# Designing a minibinder against CtsR

The target was the transcriptional regulator CtsR from Clostridia.

Target sequence: MVRLSDVIEAFIKDMLNTSQDGVLELQRNELAARFRCAPSQINYVLSTRFTIERGYYIESRRGGGGCIRIMRMNVEKDDYILYLLFNAVGDSLSQACADNIIDQLSENGDINDRIAALMRSAVSDKAIEAPSADRDKIRAGIMKSMLVALLSF

Starting minibinder: MPLSREERESYEAALRILRRLEASGRISKRAVLDAIERILEHAPHLSRRLVRRLRLLLRMIKYFRRRIDYREVVNYLIQTFEYHYRRR

This is the structural model for those sequences.
Amino acid sequence: MVRLSDVIEAFIKDMLNTSQDGVLELQRNELAARFRCAPSQINYVLSTRFTIERGYYIESRRGGGGCIRIMRMNVEKDDYILYLLFNAVGDSLSQACADNIIDQLSENGDINDRIAALMRSAVSDKAIEAPSADRDKIRAGIMKSMLVALLSF
Amino acid sequence: MPLSREERESYEAALRILRRLEASGRISKRAVLDAIERILEHAPHLSRRLVRRLRLLLRMIKYFRRRIDYREVVNYLIQTFEYHYRRR
């Protein structure tokens, strides 16, 4: 039995494969209507089948018309780190989010355990001697510097 | 390994484009796209890895907006090209 999520996934991948730039723009509601399913089923497919770890970058707007942009990326170390640098870290980064990024880099084999430990220490609340309101901004700057260094090696 | 003359000239060309953009104070989406395209055209002896990064940045900036700090992109590129230029 062919599952609806598999049909939706195959359709989106086919459209991406015929795109010259590997970029696709979709309307969530139109896609849901095409497959006669709830928009939540589309969201499920996007969140589970089109992840950055699987080589996809997705940008979507909340609440509104449901415009979704999907870009196929090569799944290489530089691509993931560049994505983190310009899309994930932002201007403010909590210690929990920073630790999650470092854990993912370690799981991917992008950094070894020694480098992961150094990075966690460098971005910890304990290491950042600043008022709590400023720590997340400083942490973001430190993380960006470390990611730039990783891209240099 | 020292850079060849052609490689050095490519990094110098890329840095001139980026530093001119930085000095202009006008770091818009269009200006960054134009700068990267000019680097790809006029700096043909950059490493394959750097060319691939530039092409990825073009796609990210061209098709995904709002969330990219274009000043940070320019700063990243200057730091990256200076690093490779000075390491030979």

Every structure and every effect on binding described here was computed, not measured.

## The binder's loop and its flanking helices

The first mutant carried R65->K and R67->A in the loop between binder helices 3 and 4. R65 lay near the like charge of target R69, and R67 grazed target F86. Predicted binding was essentially unchanged, so the starting design remained the parent, the best design so far and the basis for the next mutant. K65 brushed target E59 and A67 made no lasting contact, suggesting that neither arginine had contributed much.

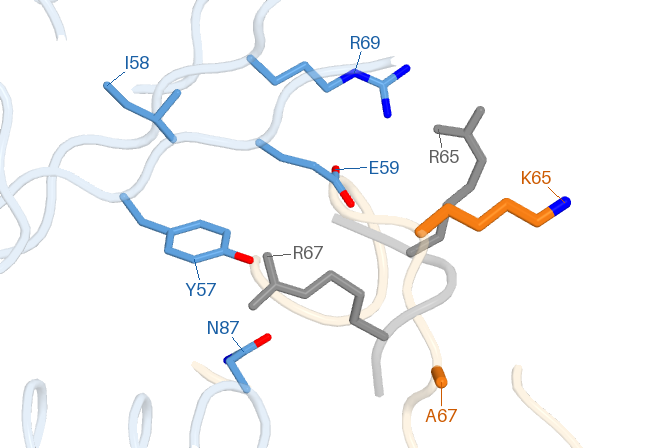
R65->K and R67->A near target E59, R69 and N87, with old side chains in gray, new ones in orange and target residues in blue. Dashes in these pictures mark polar contacts in a single prediction; the text counts only contacts that most of the models share.

In the same loop, R67->F and I68->M replaced two residues that only just reached target F86. The pair was predicted to be harmless but no real help, and was not kept. M68 settled against target F86, while F67 found no steady partner. Position 67 seemed to offer little to either a small or an aromatic side chain.

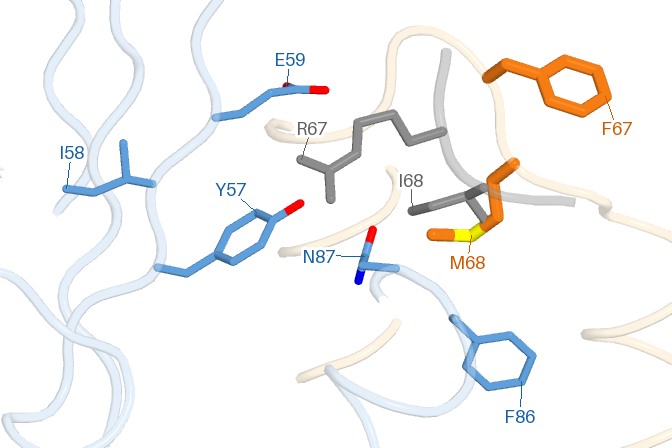
R67->F and I68->M with target Y57, F86 and N87.

Next came L57->E in helix 3 and Y83->R in helix 4. The leucine had rested on target L82 and F86, the tyrosine on target S152. Computed binding went down, and the binder could no longer be placed reliably. Pressing a carboxylate against hydrophobic side chains was a plausible cause, although the two substitutions were not tested apart.

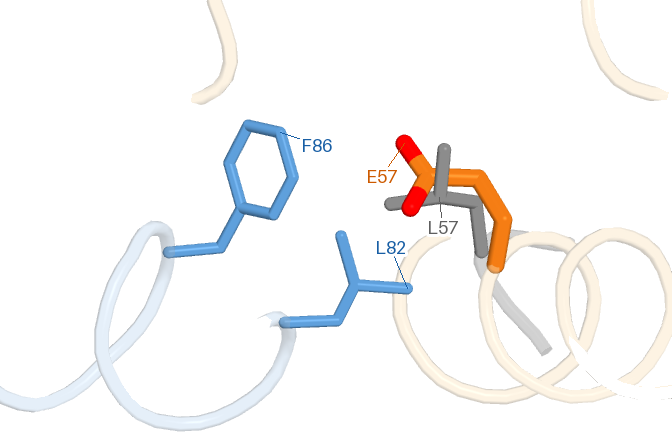
L57->E beside target L82 and F86.

## Helix 3 and the edges of the site

R49->V and M60->W both fell in helix 3. R49 had formed a salt bridge with target D78 and a hydrogen bond to the backbone of target F153, while M60 lightly touched target M71, L82, Y83, F86 and N87. The modelled interaction got stronger, and this mutant became the parent. W60 packed against target Y57, M71, L82, Y83 and N87, binder F64 gained target V23, and V49 only skimmed target D78. The broad indole probably filled a hydrophobic surface that methionine had covered loosely, though this pair alone could not assign the credit.

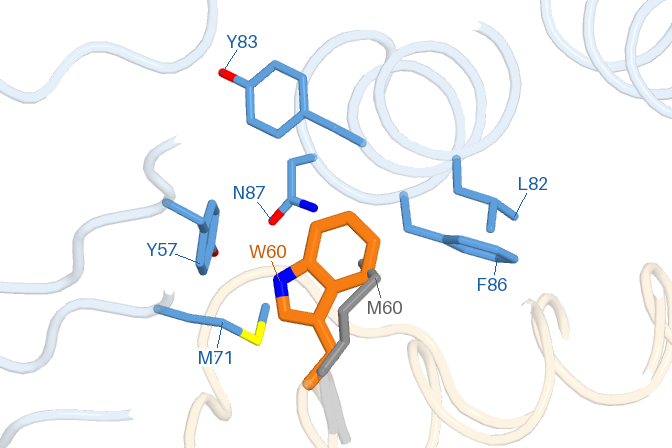
M60->W among target Y57, M71, L82, Y83, F86 and N87.

On that parent, R53->I in helix 3 was combined with R67->N in the loop. R53 had made a salt bridge to target D78, lain against target L82 and L151, and hydrogen-bonded to the L151 backbone; R67 had scarcely met target F86. Predicted affinity was lower, and no dependable binding geometry emerged. Since position 67 had tolerated other residues, suspicion fell on the isoleucine, which can supply neither polar interaction.

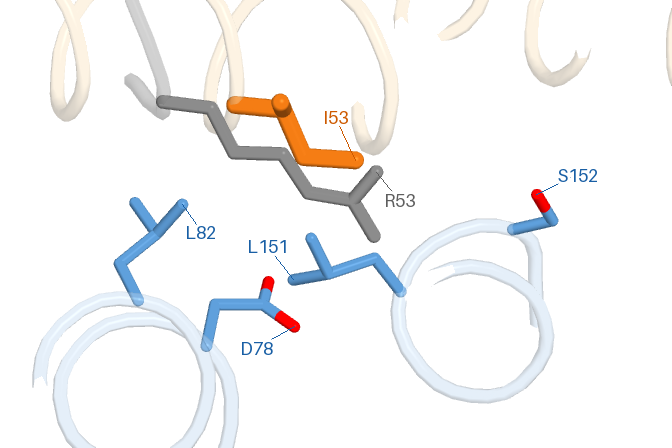
R53->I with target D78, L82 and L151.

Another mutant joined R66->H in the loop to Y83->F in helix 4. The backbone of R66 had hydrogen-bonded to target E59, and binder Y83 had leaned on target S152 and F153. Predicted binding was reduced. Yet H66 kept the backbone bond and added a hydrogen bond to target N87, and F83 kept the tyrosine's partners. The contacts did not explain the loss.

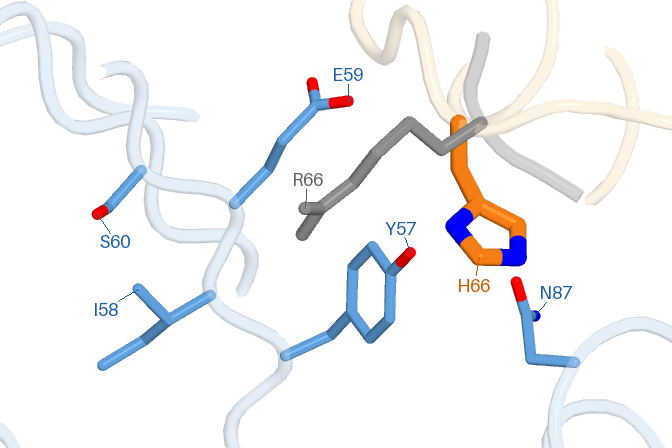
R66->H near target E59, S60 and N87.

R59->E and Y63->H altered the end of helix 3. R59 had contacted target D21 and M71, bonding to the D21 backbone. Y63 had rested on target D21 and V23, with a hydrogen bond to D21 and another from its own backbone to target R69. Computed binding stayed about level, and the parent was retained. The binder shifted, however, placing its E59 on target Y57 and its H63 on target I52. Binder R48 gained a salt bridge to target D21 as binder R52 lost those to target E76 and D79. The tie may therefore have reflected an exchange of contacts.

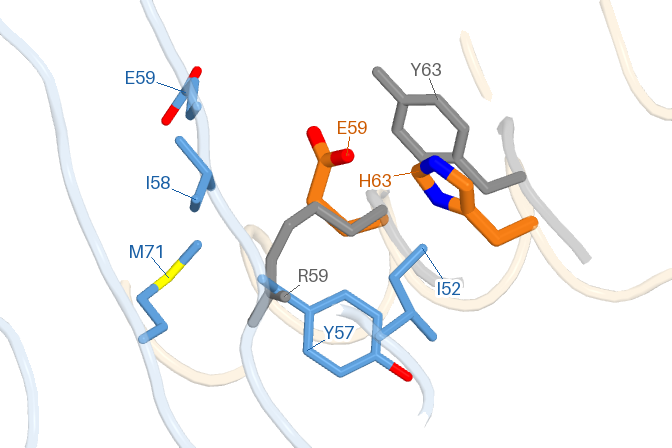
R59->E and Y63->H near target I52, Y57 and M71, with the old binder laid onto the new pose.

Earlier in helix 3, V49->R restored the original arginine alongside R53->Q. V49 had hardly reached target D78, whereas R53 engaged target D78, L82 and L151. The modelled interaction got weaker. Q53 retained only the hydrogen bond to the target L151 backbone. R49 paired with target D78 and bonded to the backbone of target L151 and F153, but also approached the positive target K77. An arginine one turn away apparently could not stand in for R53.

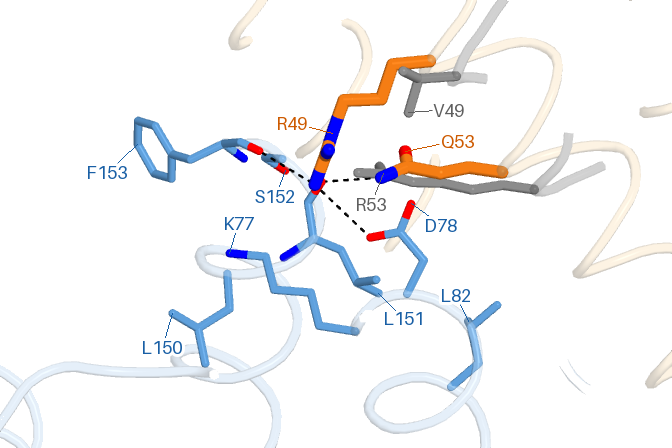
V49->R and R53->Q with target K77, D78, L151 and F153.

## Around the target's hydrophobic face

The single substitution R66->L replaced the loop residue whose backbone bonded to target E59. Predicted binding improved, and the mutant became the new parent. L66 made only glancing contact with target F86 and N87. Elsewhere, binder R65 no longer sat near target R69, binder R52 traded its salt bridge with target E76 for packing and a backbone bond at target K77, and binder R59 reached target V23. The benefit may have come from these adjustments and reduced charge repulsion more than from the leucine's own packing.

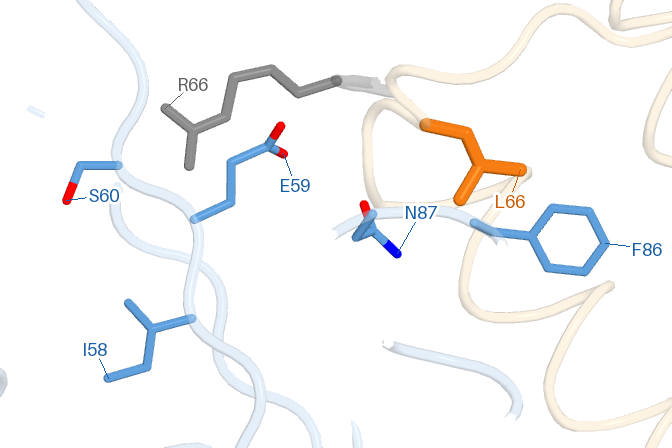
R66->L near target E59, F86 and N87.

W60->M returned methionine to helix 3, where the tryptophan now lay against target Y57, M71, M73, L82 and Y83. Computed binding went down. M60 packed only against target F86, and binder R52 lost hold of target K77. Made on its own, this reversal supported the idea that tryptophan had contributed to the earlier gain.

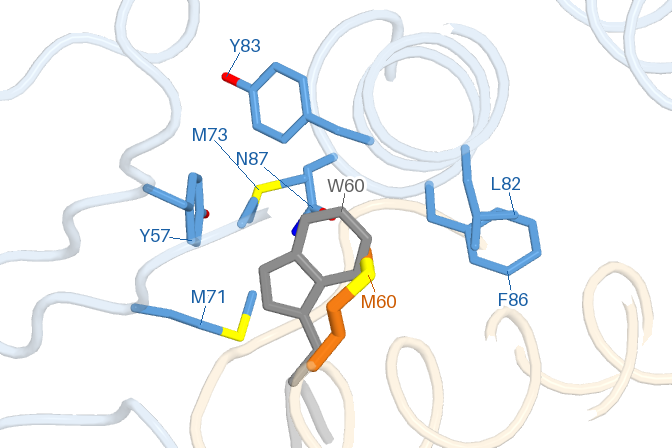
W60->M among target Y57, M71, M73, L82, Y83 and F86.

In helix 4, V73->F and Y83->I changed a valine that touched target F86 and a tyrosine that touched target S152 and F153. Together they were predicted to be harmful. F73 gained no new partner for its extra bulk, and I83 kept target S152 but lost F153. Either crowding at position 73 or reduced coverage at position 83 could have been responsible.

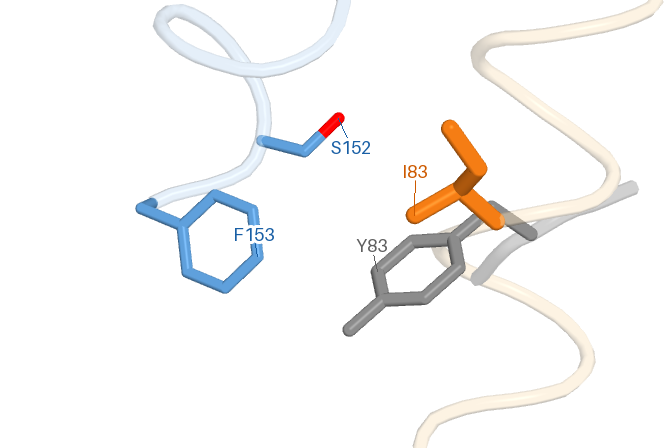
Y83->I beside target S152 and F153.

## Charged rim and aromatic contacts

R53->A removed the helix 3 side chain that linked target D78 and L151. Predicted affinity was lower. The binder moved, bringing its A53 and V49 onto target F153, while its R52 lost target K77 and D79. This isolated what the isoleucine and glutamine mutants had suggested: the position seemed to need arginine's combination of reach, positive charge and hydrogen bonding.

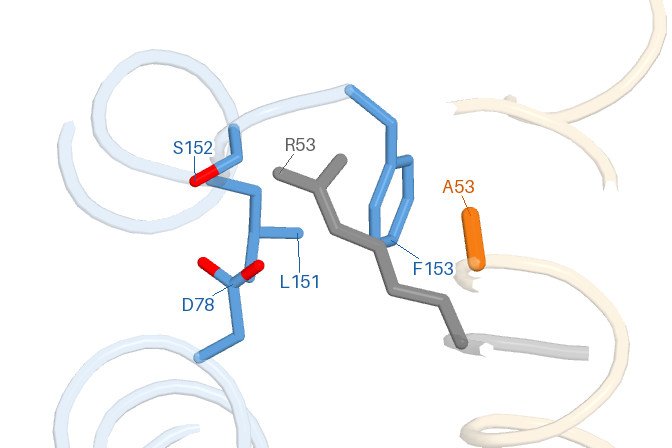
R53->A with target D78, L151 and F153.

The loop substitutions F64->V and I68->M came next. F64 had spread across target V23, Y57, E59, R69, I70 and M71, and I68 had contacted target F86 and K144. The modelled interaction weakened. V64 reached only target Y57 and M71, while M68 lay on target L85 and F86. Because I68->M had been tolerated in an earlier pair, losing the aromatic ring from the target's strands was the likelier cause.

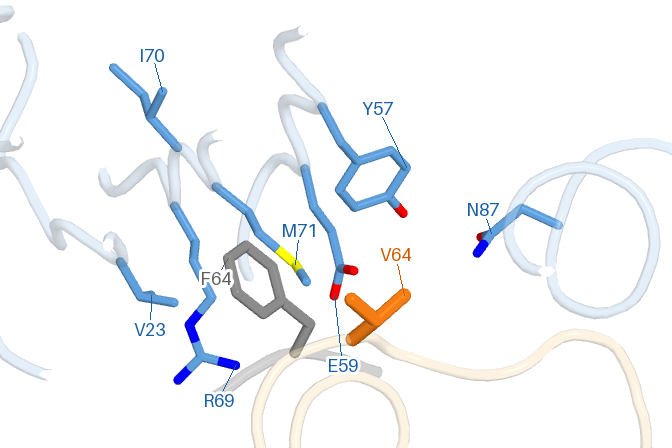
F64->V against target V23, Y57, E59, R69, I70 and M71.

W60->L put a branched aliphatic residue in helix 3, in place of the indole contacting target Y57, M71, M73, L82 and Y83. Predicted binding was reduced. Of those partners, L60 retained only M71. Taken with the methionine result, this suggested that hydrophobicity alone was insufficient and that the site favored a large, flat side chain.

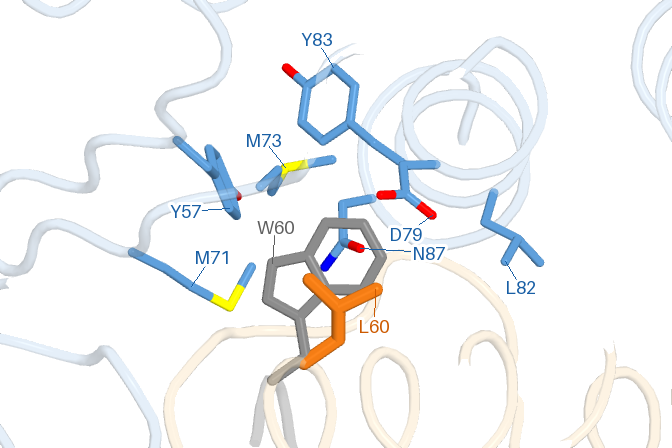
W60->L among target Y57, M71, M73, L82 and Y83.

E72->K reversed a charge in helix 4, where the glutamate formed a salt bridge with target K144 but also sat near the acidic target D91. Computed binding dropped sharply, leaving no trustworthy model of the complex. Lysine presumably turned the attraction to K144 into repulsion, and any pairing with D91 failed to compensate.

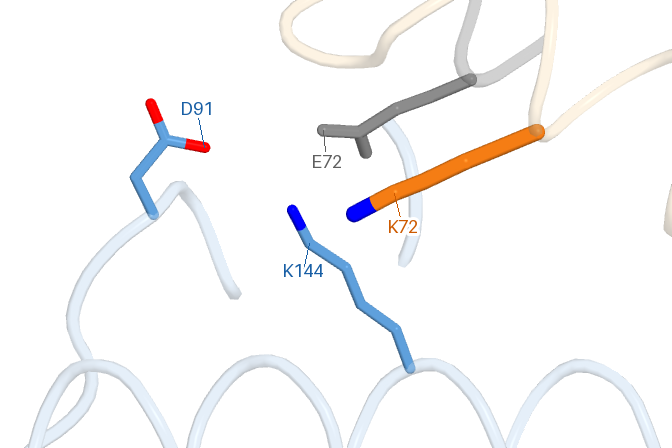
E72->K with target D91 and K144.

L56->F in helix 3 was paired with N75->E in helix 4. L56 had packed against target M71, D79 and L82, while N75 had no persistent target contact. Predicted affinity was much higher, and both substitutions were kept. F56 held the leucine's partners and added target M73. Nearby, binder W60 exchanged target M73 and L82 for F86 and N87, and binder R52 moved its salt bridge from target D79 to D78. The neighboring rings of F56 and W60 probably covered the hydrophobic face more fully. E75 made no steady contact, but an effect through charge or helix stability could not be excluded.

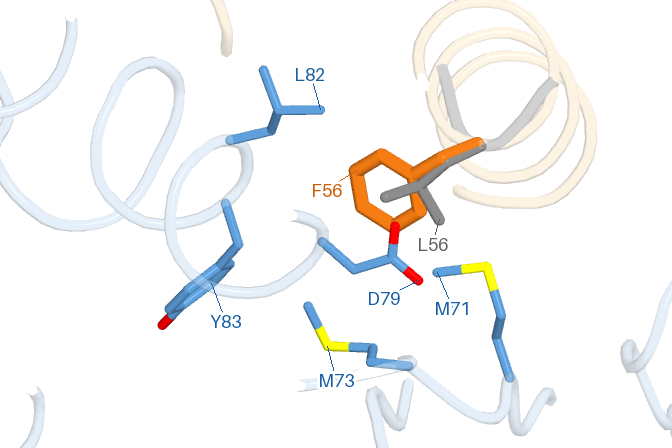
L56->F among target M71, M73, D79, L82 and Y83.

## The interface as a whole

That mutant was the best design of the run. It carried R49->V, L56->F, M60->W, R66->L and N75->E, had a confidently modelled interface, and was predicted to bind far better than the starting design.

Final sequence: MPLSREERESYEAALRILRRLEASGRISKRAVLDAIERILEHAPHLSRVLVRRLRFLLRWIKYFRLRIDYREVVEYLIQTFEYHYRRR

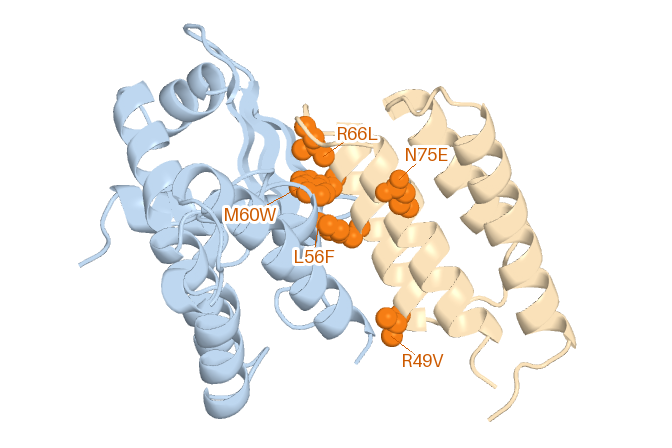
The final complex, with the target in pale blue, the binder in pale orange and the side chains that differ from the start as orange spheres.

The predictions favored a row of large aromatic side chains at binder positions 56, 60 and 64, covering the target's strands around Y57 and M71 and its helix from D79 to F86. The evidence was most direct for tryptophan at 60, since the other two positions changed only in pairs. Binder L57, I68, V73 and Y76 completed the hydrophobic contact around target F86, although Y76 was never varied.

At the rim, the models favored arginine at binder position 53, reaching target D78 and the L151 backbone, and glutamate at 72, facing target K144. In the loop they preferred leucine to arginine at 66, while 65 and 67 appeared more tolerant. The changes to avoid, on these predictions, were shrinking the central aromatics, replacing R53, reversing the charge of E72 and, less certainly, putting an acid at binder position 57 or replacing binder Y83.